Side-chain swaps in a minibinder against a YbaK/EbsC family protein

The binder covers a patch of the YbaK/EbsC family protein from Alkalimarinus made up of an exposed β-strand near the N-terminus and the helices and loops around it. The 63-residue minibinder lays its first strand alongside that strand and rests a helix against it. Nothing here was measured in a laboratory: the structures are computed, and each effect is judged from a prediction of the interface.

Target sequence: MAVAATVFDYLQHENILYDVVMHSPTESAAESARESVLPLVDVIKSVILRDGQNRLMAIIPADKCVDIRQINHVMGAHYHLDAESDIDRLFDDCVDGAVPGLGQAYNIPVIWDDALGYEEDVYFEAGDHRELIHLRHDQFLKIMQRWPHGAICRPRTTVQD

Starting binder: DFFARLRREAEELAADKRAELGPDYRVNIILRQDSRGDWEIDLDVSRKDNPRVLRIPVGRVRR

Structure prediction before any mutation:
Amino acid sequence: MAVAATVFDYLQHENILYDVVMHSPTESAAESARESVLPLVDVIKSVILRDGQNRLMAIIPADKCVDIRQINHVMGAHYHLDAESDIDRLFDDCVDGAVPGLGQAYNIPVIWDDALGYEEDVYFEAGDHRELIHLRHDQFLKIMQRWPHGAICRPRTTVQD
Amino acid sequence: DFFARLRREAEELAADKRAELGPDYRVNIILRQDSRGDWEIDLDVSRKDNPRVLRIPVGRVRR
């Protein structure tokens, strides 16, 4: 398993300084944070949304849930969760469930939660459930600051965890 | 390719450290760019029952 070529090519082309954290294989962002001894607030979860032919990646802290109603309100749109089979096709250099928090590399627009703009360190899946890409604050903003952002997440529901 | 070589070297260094420290320790790998475009390999070492992490520089690989 490796860093997805698409993500690496994007980071290099944009001259982004990043680190890679390699950890024992996992099945989720929360598990990756634990294996890497990282706070969940620093780890990104990416959620792919769809409104007709348009897609949007919501980028939020891994310990939160996406607030789709709020996103739709502020965007004037009708996004809903995208189908997993469509997501798998879009991210064909990633293993299932390891979508990198970098929609720009895949030509997918992004919206990101304000909380991430205050973190010294941000981590996201590299595409293989074994590696996280680490961006320091200034590098995260270099990528994300021109994209929409706001209060787009809410506390996780207590159904499972 | 370069990242395959980088990962391979890092895995070897981590395996050596794991053998030195034994199974009570977690060893994770940090691959870090320097300003010259070279990649440095650090190991993040912690006991499995303790979240305190020590970072140890162990190698460098040229691109």

In the starting model, binder Ile29 and Leu31 form backbone hydrogen bonds with target Met22 and Val20, respectively. From the helix, binder Arg7 and Glu11 pack on Met22 and form salt bridges with target Glu131 and Arg130, respectively. Swaps always refer to the binder, and each candidate is compared with the reference, the best design up to that point.

The first candidate, Arg32→Pro/Val58→Ala, ranks lower than the start and is dropped. In the first strand, Arg32 packs on target Asp19, which proline hardly reaches. Proline also lacks a backbone NH and fits poorly in a sheet, making it the likelier cause, since position 58, in the third strand, has no lasting target contact.

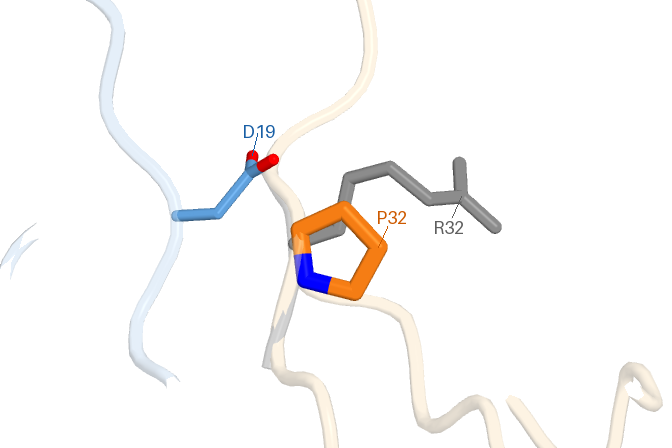
Arg32→Pro beside target Asp19, with the old side chain gray, the new one orange and target residues blue. Here and below, any dashes link polar atoms that lie close in one sampled model; the text follows the consensus of the predictions, so the two can differ.

With Ile29→Val/Asp34→Glu, predicted affinity rises, and this candidate becomes the reference. Valine, a good strand former, keeps the backbone bond and packing with target Met22, while the longer Glu34 just reaches target Leu17. Nearby, binder Gln33 gains a hydrogen bond to the backbone of target Tyr18, and binder Arg36 packs on target Asn15. The gain may come from better seating of this end of the strand, though neither swap can be credited alone.

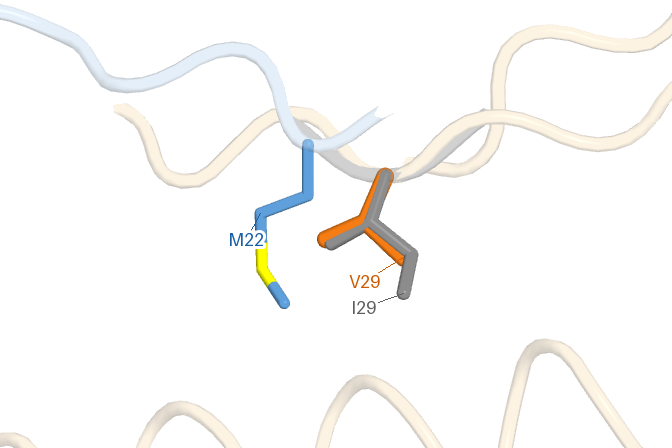
Ile29→Val with target Met22.

Arg32→Tyr/Glu34→Ile comes out far behind in the prediction. The swaps remove the positive charge beside target Asp19 and put a hydrophobic group near target Leu17. The model cannot place this binder reliably, so no new contacts are available to explain the loss.

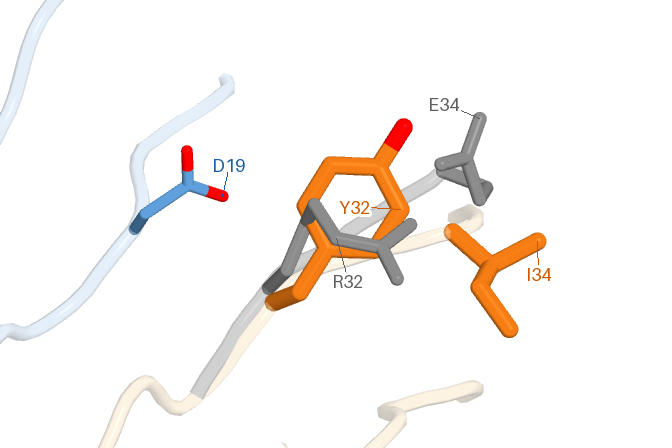
Arg32→Tyr/Glu34→Ile near target Asp19.

Leu31→Ile/Arg32→Glu/Glu34→Lys is expected to be a much weaker binder. Ile31 retains the backbone bond to target Val20 but no longer packs on it, perhaps because isoleucine branches closer to the backbone. Glu32 sets a negative charge against target Asp19, Lys34 makes no lasting contact, and binder Arg7 ends up near the like-charged target Arg130. Lost packing and repulsion could both contribute.

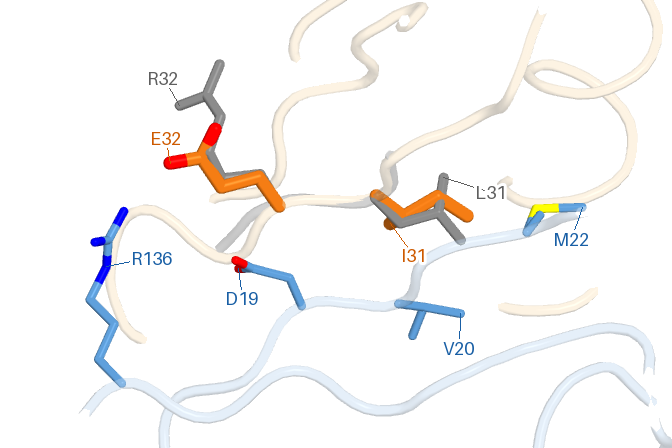
Leu31→Ile/Arg32→Glu with target Asp19, Val20, Met22 and Arg136.

Predicted affinity falls sharply for Glu11→Ala/Asn28→Gln/Leu31→Ile. All are interface positions: Glu11 pairs with target Arg130, Asn28 bonds to the backbone of target Glu35, and Leu31 covers target Val20 and Met22. The resulting binding mode is too uncertain to divide the blame.

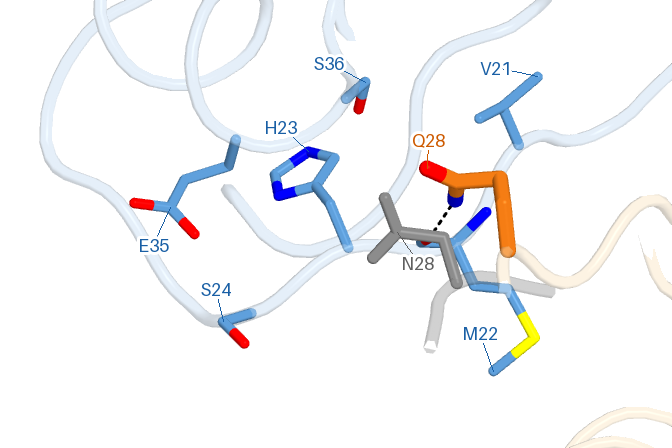
Asn28→Gln among target Val21, Met22, His23, Ser24, Glu35 and Ser36.

The helix swaps Phe3→His/Arg7→His are inferior by the score. His3 packs on target Phe8, where phenylalanine only grazed target Tyr18. His7 packs on target Ala2 and Met22, but a hydrogen bond replaces the salt bridge to target Glu131. A mostly neutral histidine is probably a poorer partner for that carboxylate.

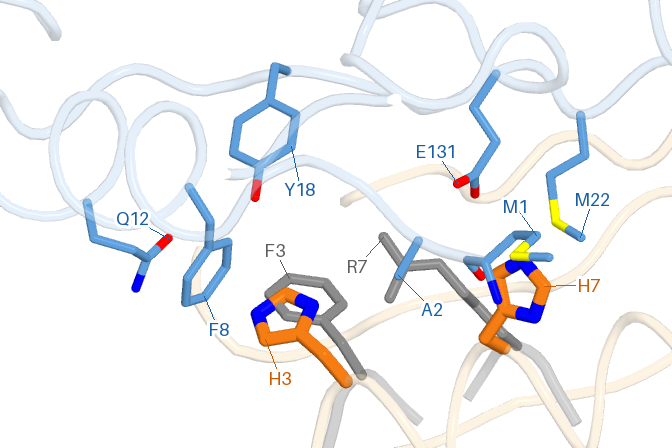
Phe3→His/Arg7→His with target residues including Ala2, Phe8, Tyr18, Met22 and Glu131.

Ala10→Gly/Pro51→Asn ranks higher and is carried forward as the reference. In a binder loop, Asn51 packs on target Val37, which proline only brushed; a less constrained loop may settle more easily there. Position 10 has no lasting target contact, and glycine usually destabilizes helices, so the loop swap is the more plausible source, although it is not tested alone.

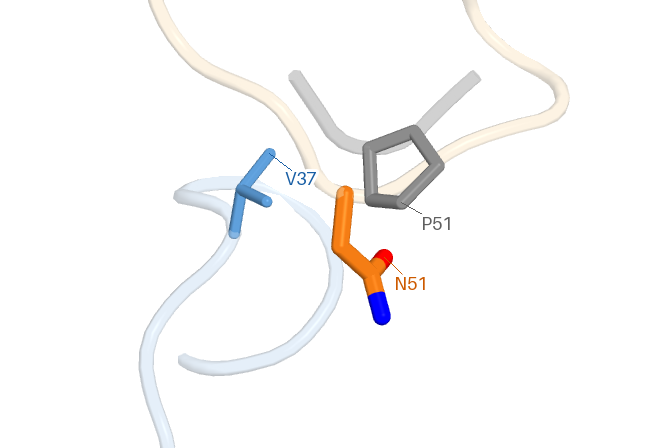
Pro51→Asn beside target Val37.

For Arg7→Leu/Gln33→Asn, predicted affinity falls steeply. Leu7 packs on target Ala2 and Met22 but cannot form the salt bridge to target Glu131. Gln33 lay on target Leu17 and bonded to target Tyr18 and Asp19, whereas the shorter Asn33 bonds to target Gln12 and meets Tyr18 backbone to backbone. Binder Arg36 also leaves target Asn15, suggesting a shift at this end of the strand.

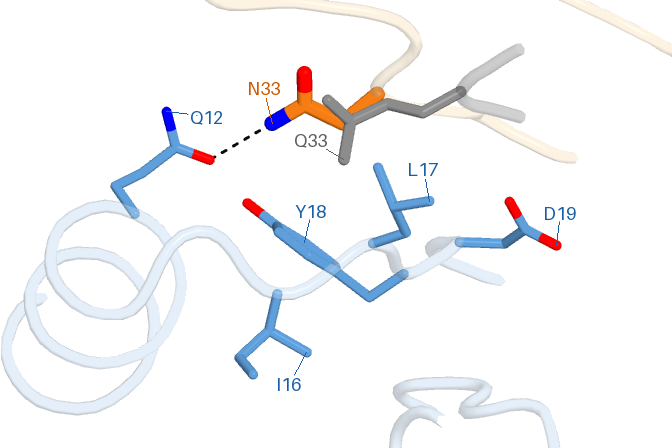
Gln33→Asn with target Gln12, Ile16, Leu17, Tyr18 and Asp19.

Glu20→Arg/Arg26→Ile/Asn50→Ser is far inferior by the score. Early in the first strand, Arg26 packs on target Val37, probably through its long aliphatic stem; isoleucine only skims Val37 and target Glu35. Position 20, in the helix, stays clear of the target, and Ser50, in the loop, merely grazes Val37.

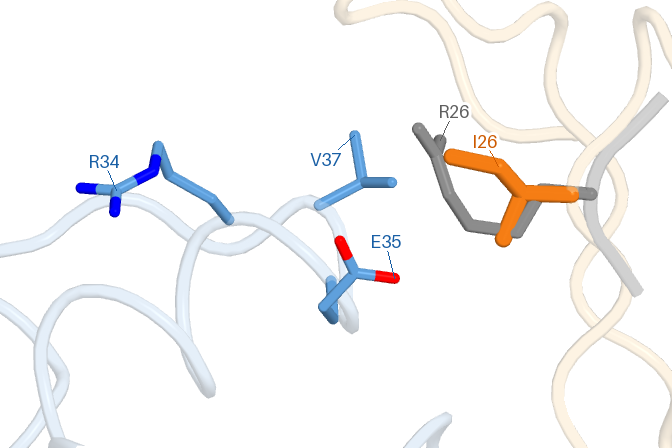
Arg26→Ile near target Arg34, Glu35 and Val37.

Arg7→Met/Gln33→Asn also ranks much lower. Like leucine, methionine packs on target Ala2 and Met22 without pairing with target Glu131. Asn33 again gives up target Leu17, and binder Arg36 loses target Asn15. A more flexible hydrophobe at position 7 does not rescue the combination, but the cost of the shared Asn33 remains inseparable from that of losing arginine.

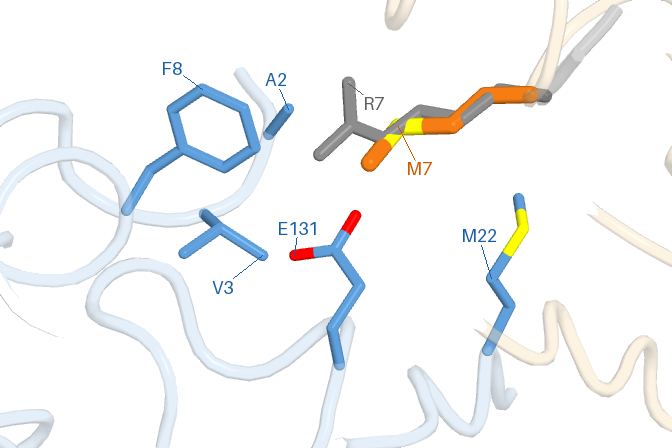
Arg7→Met with target Ala2, Val3, Phe8, Met22 and Glu131.

Phe3→Met/Asn50→Ser/Arg52→Glu comes out ahead in the prediction and takes over as the reference. Met3 gives up a marginal contact with target Tyr18, and loop positions 50 and 52 have no lasting target contact before or after. The contacts do not explain this improvement.

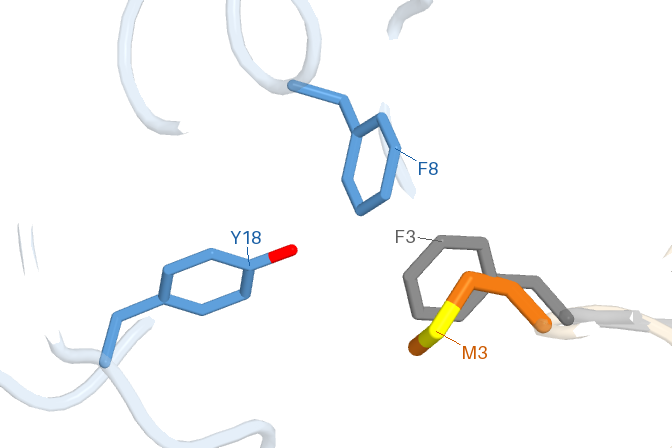
Phe3→Met near target Phe8 and Tyr18.

Arg26→Ile/Ile30→Leu/Trp39→Met is expected to bind much more weakly. Ile26 loses target Val37, and Leu30, in the middle of the first strand, trades target Val21 for the charged target Asp19, a poor match for a hydrocarbon. In the second strand, Met39 scarcely reaches target Tyr18, on which the broad tryptophan ring packed. Each swap gives up a nonpolar contact, so the cost may be shared.

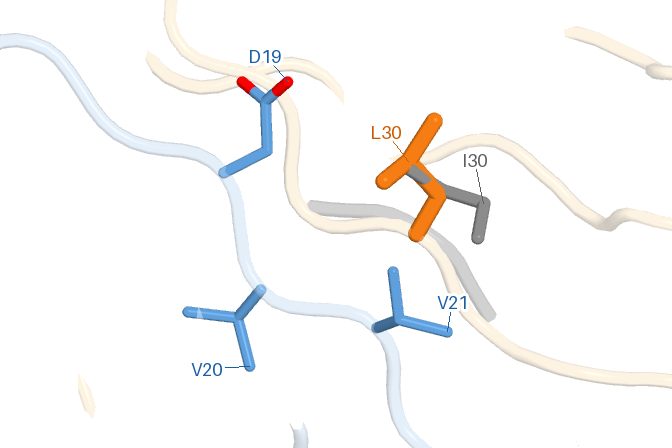
Ile30→Leu with target Asp19, Val20 and Val21.

Glu20→Arg/Arg26→Ile/Glu40→Phe ranks lower. Ile26 again makes only glancing contact with target Glu35 and Val37, and binder Arg36 comes off target Asn15. Neither Arg20 nor Phe40, in the second strand, engages the target, so the added ring brings no new interface.

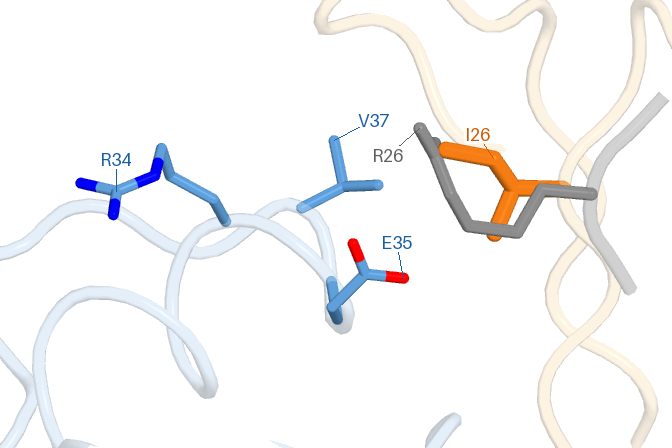
Arg26→Ile, from the candidate with Phe40, near target Arg34, Glu35 and Val37.

With just Glu20→Arg/Arg26→Ile, predicted affinity still falls, so neither Ser50 nor Phe40 is needed for a loss. Ile26 leaves target Val37 and only brushes target Glu35. Because position 20 remains off the interface, suspicion rests mainly on position 26.

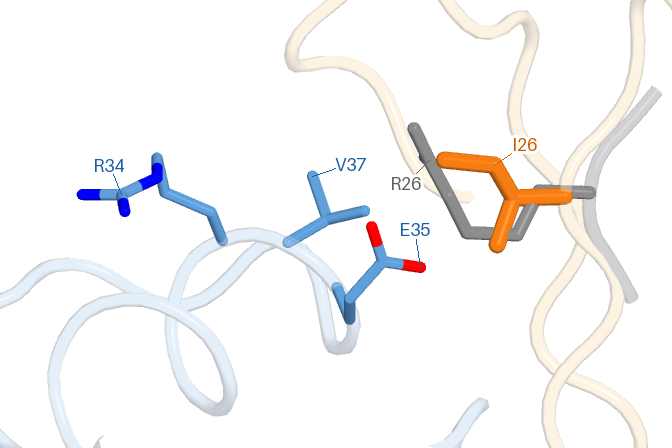
Arg26→Ile, from the candidate paired only with Arg20, near target Arg34, Glu35 and Val37.

Arg26→Gln/Leu31→Ala finishes far behind in the prediction. Gln26 exchanges packing on target Val37 for a hydrogen bond to the backbone of target Glu35. Ala31 keeps its backbone bond but is too small to cover target Val20 and Met22. Binder Glu11 also loses Met22, and binder Gln33 rearranges its hydrogen bonds. Strand pairing without the side-chain packing appears insufficient.

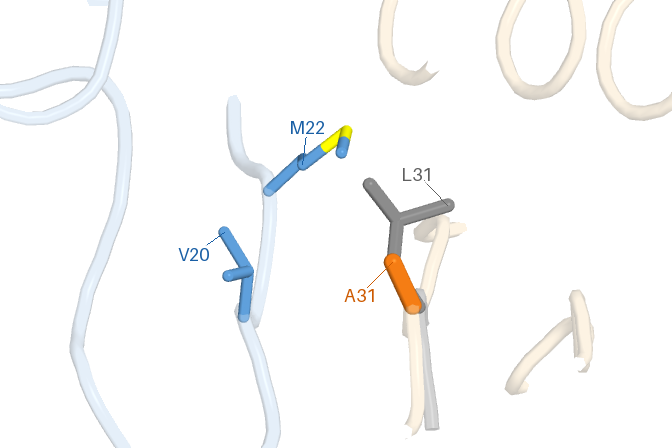
Leu31→Ala with target Val20 and Met22.

Asn28→Gln/Gln33→Ser is markedly inferior by the score. The longer Gln28 abandons the backbone of target Glu35 for packing on target Val21 and hydrogen bonds to target Met22 and Ser36. Ser33 holds target Tyr18 but loses target Leu17 and Asp19. Binder Arg36 and Val53 detach from target Asn15 and Val37, respectively, so the new contacts may come at the price of the fit at both ends.

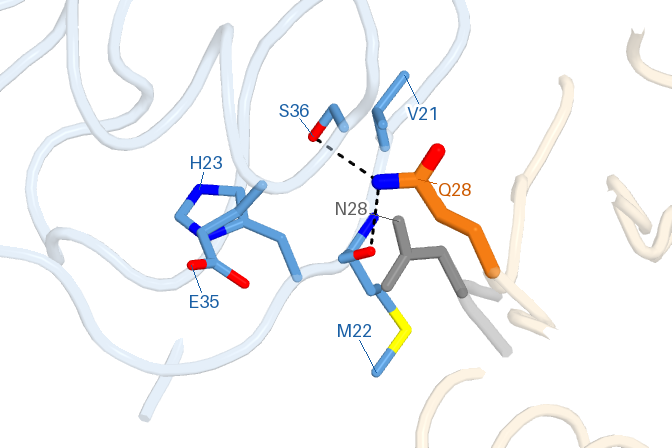
Asn28→Gln with target Val21, Met22, His23, Glu35 and Ser36.

Lys17→Leu/Arg26→Ile/Ser46→Ala is expected to be a weaker binder. Position 17, in the helix, is off the interface, and position 46, in the second strand, grazes target Val37 with either side chain. The clear change is Ile26 losing the packing on Val37. Its recurrence without Arg20 strengthens the inference that isoleucine suits this site poorly.

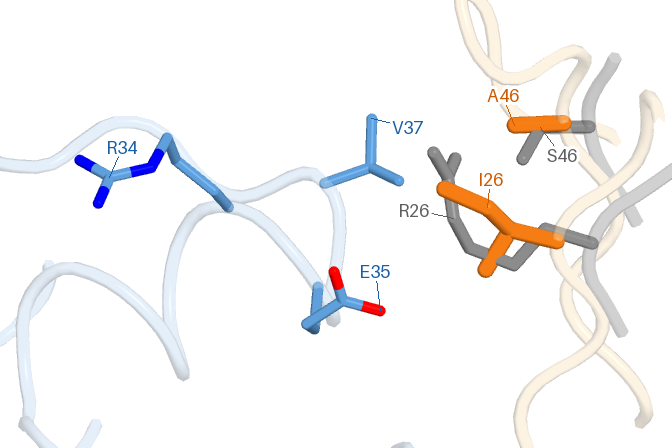
Arg26→Ile/Ser46→Ala near target Arg34, Glu35 and Val37.

Arg26→Lys/Gln33→Lys ranks far lower. Lys26 forms a salt bridge and a hydrogen bond with target Glu35 but leaves target Val37. Lys33 bonds to target Gln12 and lies on target Tyr18, giving up target Leu17 and Asp19, while binder Arg36 loses target Asn15. Keeping a positive charge at position 26 is not enough in this combination.

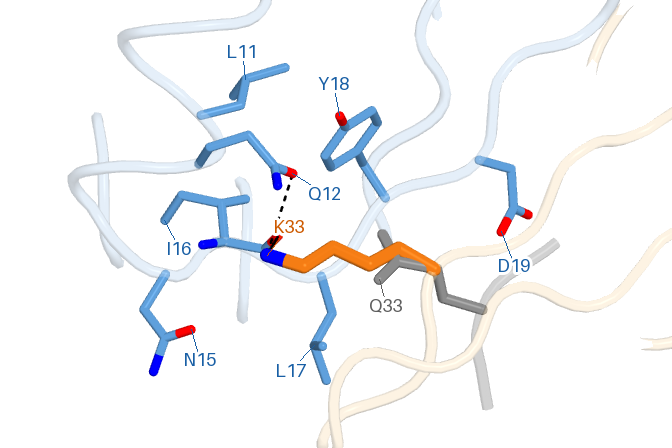
Gln33→Lys with target residues including Gln12, Asn15, Leu17, Tyr18 and Asp19.

The best design overall is the reference reached with Phe3→Met/Asn50→Ser/Arg52→Glu, which also carries Ile29→Val/Asp34→Glu and Ala10→Gly/Pro51→Asn. It ranks far higher than the start, and its interface is predicted with confidence.

Final binder: DFMARLRREGEELAADKRAELGPDYRVNVILRQESRGDWEIDLDVSRKDSNEVLRIPVGRVRR

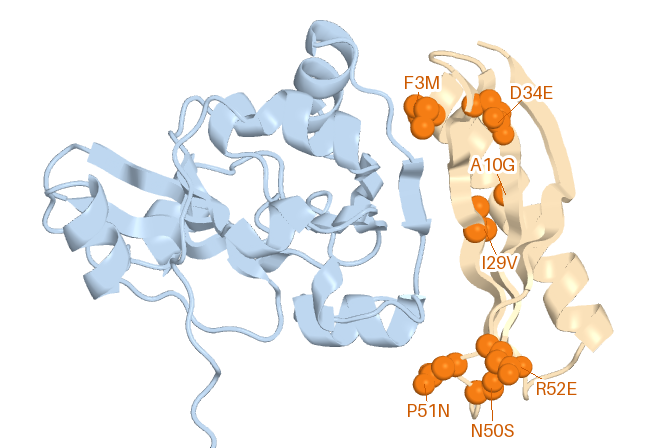
The final complex, with the target pale blue, the binder pale orange and side chains that differ from the start as orange spheres.

The predictions favor a binder strand paired with target Val20 and Met22 through binder positions 31 and 29, with leucine at 31 covering both side chains and valine at 29 packing on Met22. Around this core, they favor Ile30 on target Val21, Trp39 on target Tyr18, Glu11 on target Met22, and arginines at 7 and 32 facing target Glu131 and Asp19. At one end, the amide of binder Gln33 reaches the backbone of target Tyr18, while binder Arg36 holds target Asn15. At the other, the shorter binder Asn28 bonds to the backbone of target Glu35, and binder Arg26 and Val53 pack on target Val37.

The predictions disfavor uncharged residues at binder position 7, proline, tyrosine or glutamate at 32, isoleucine or alanine at 31, glutamine at 28, and every tested replacement of Arg26 or Gln33, even those forming new polar contacts. Since all swaps came in combinations, these preferences for single positions remain inferences.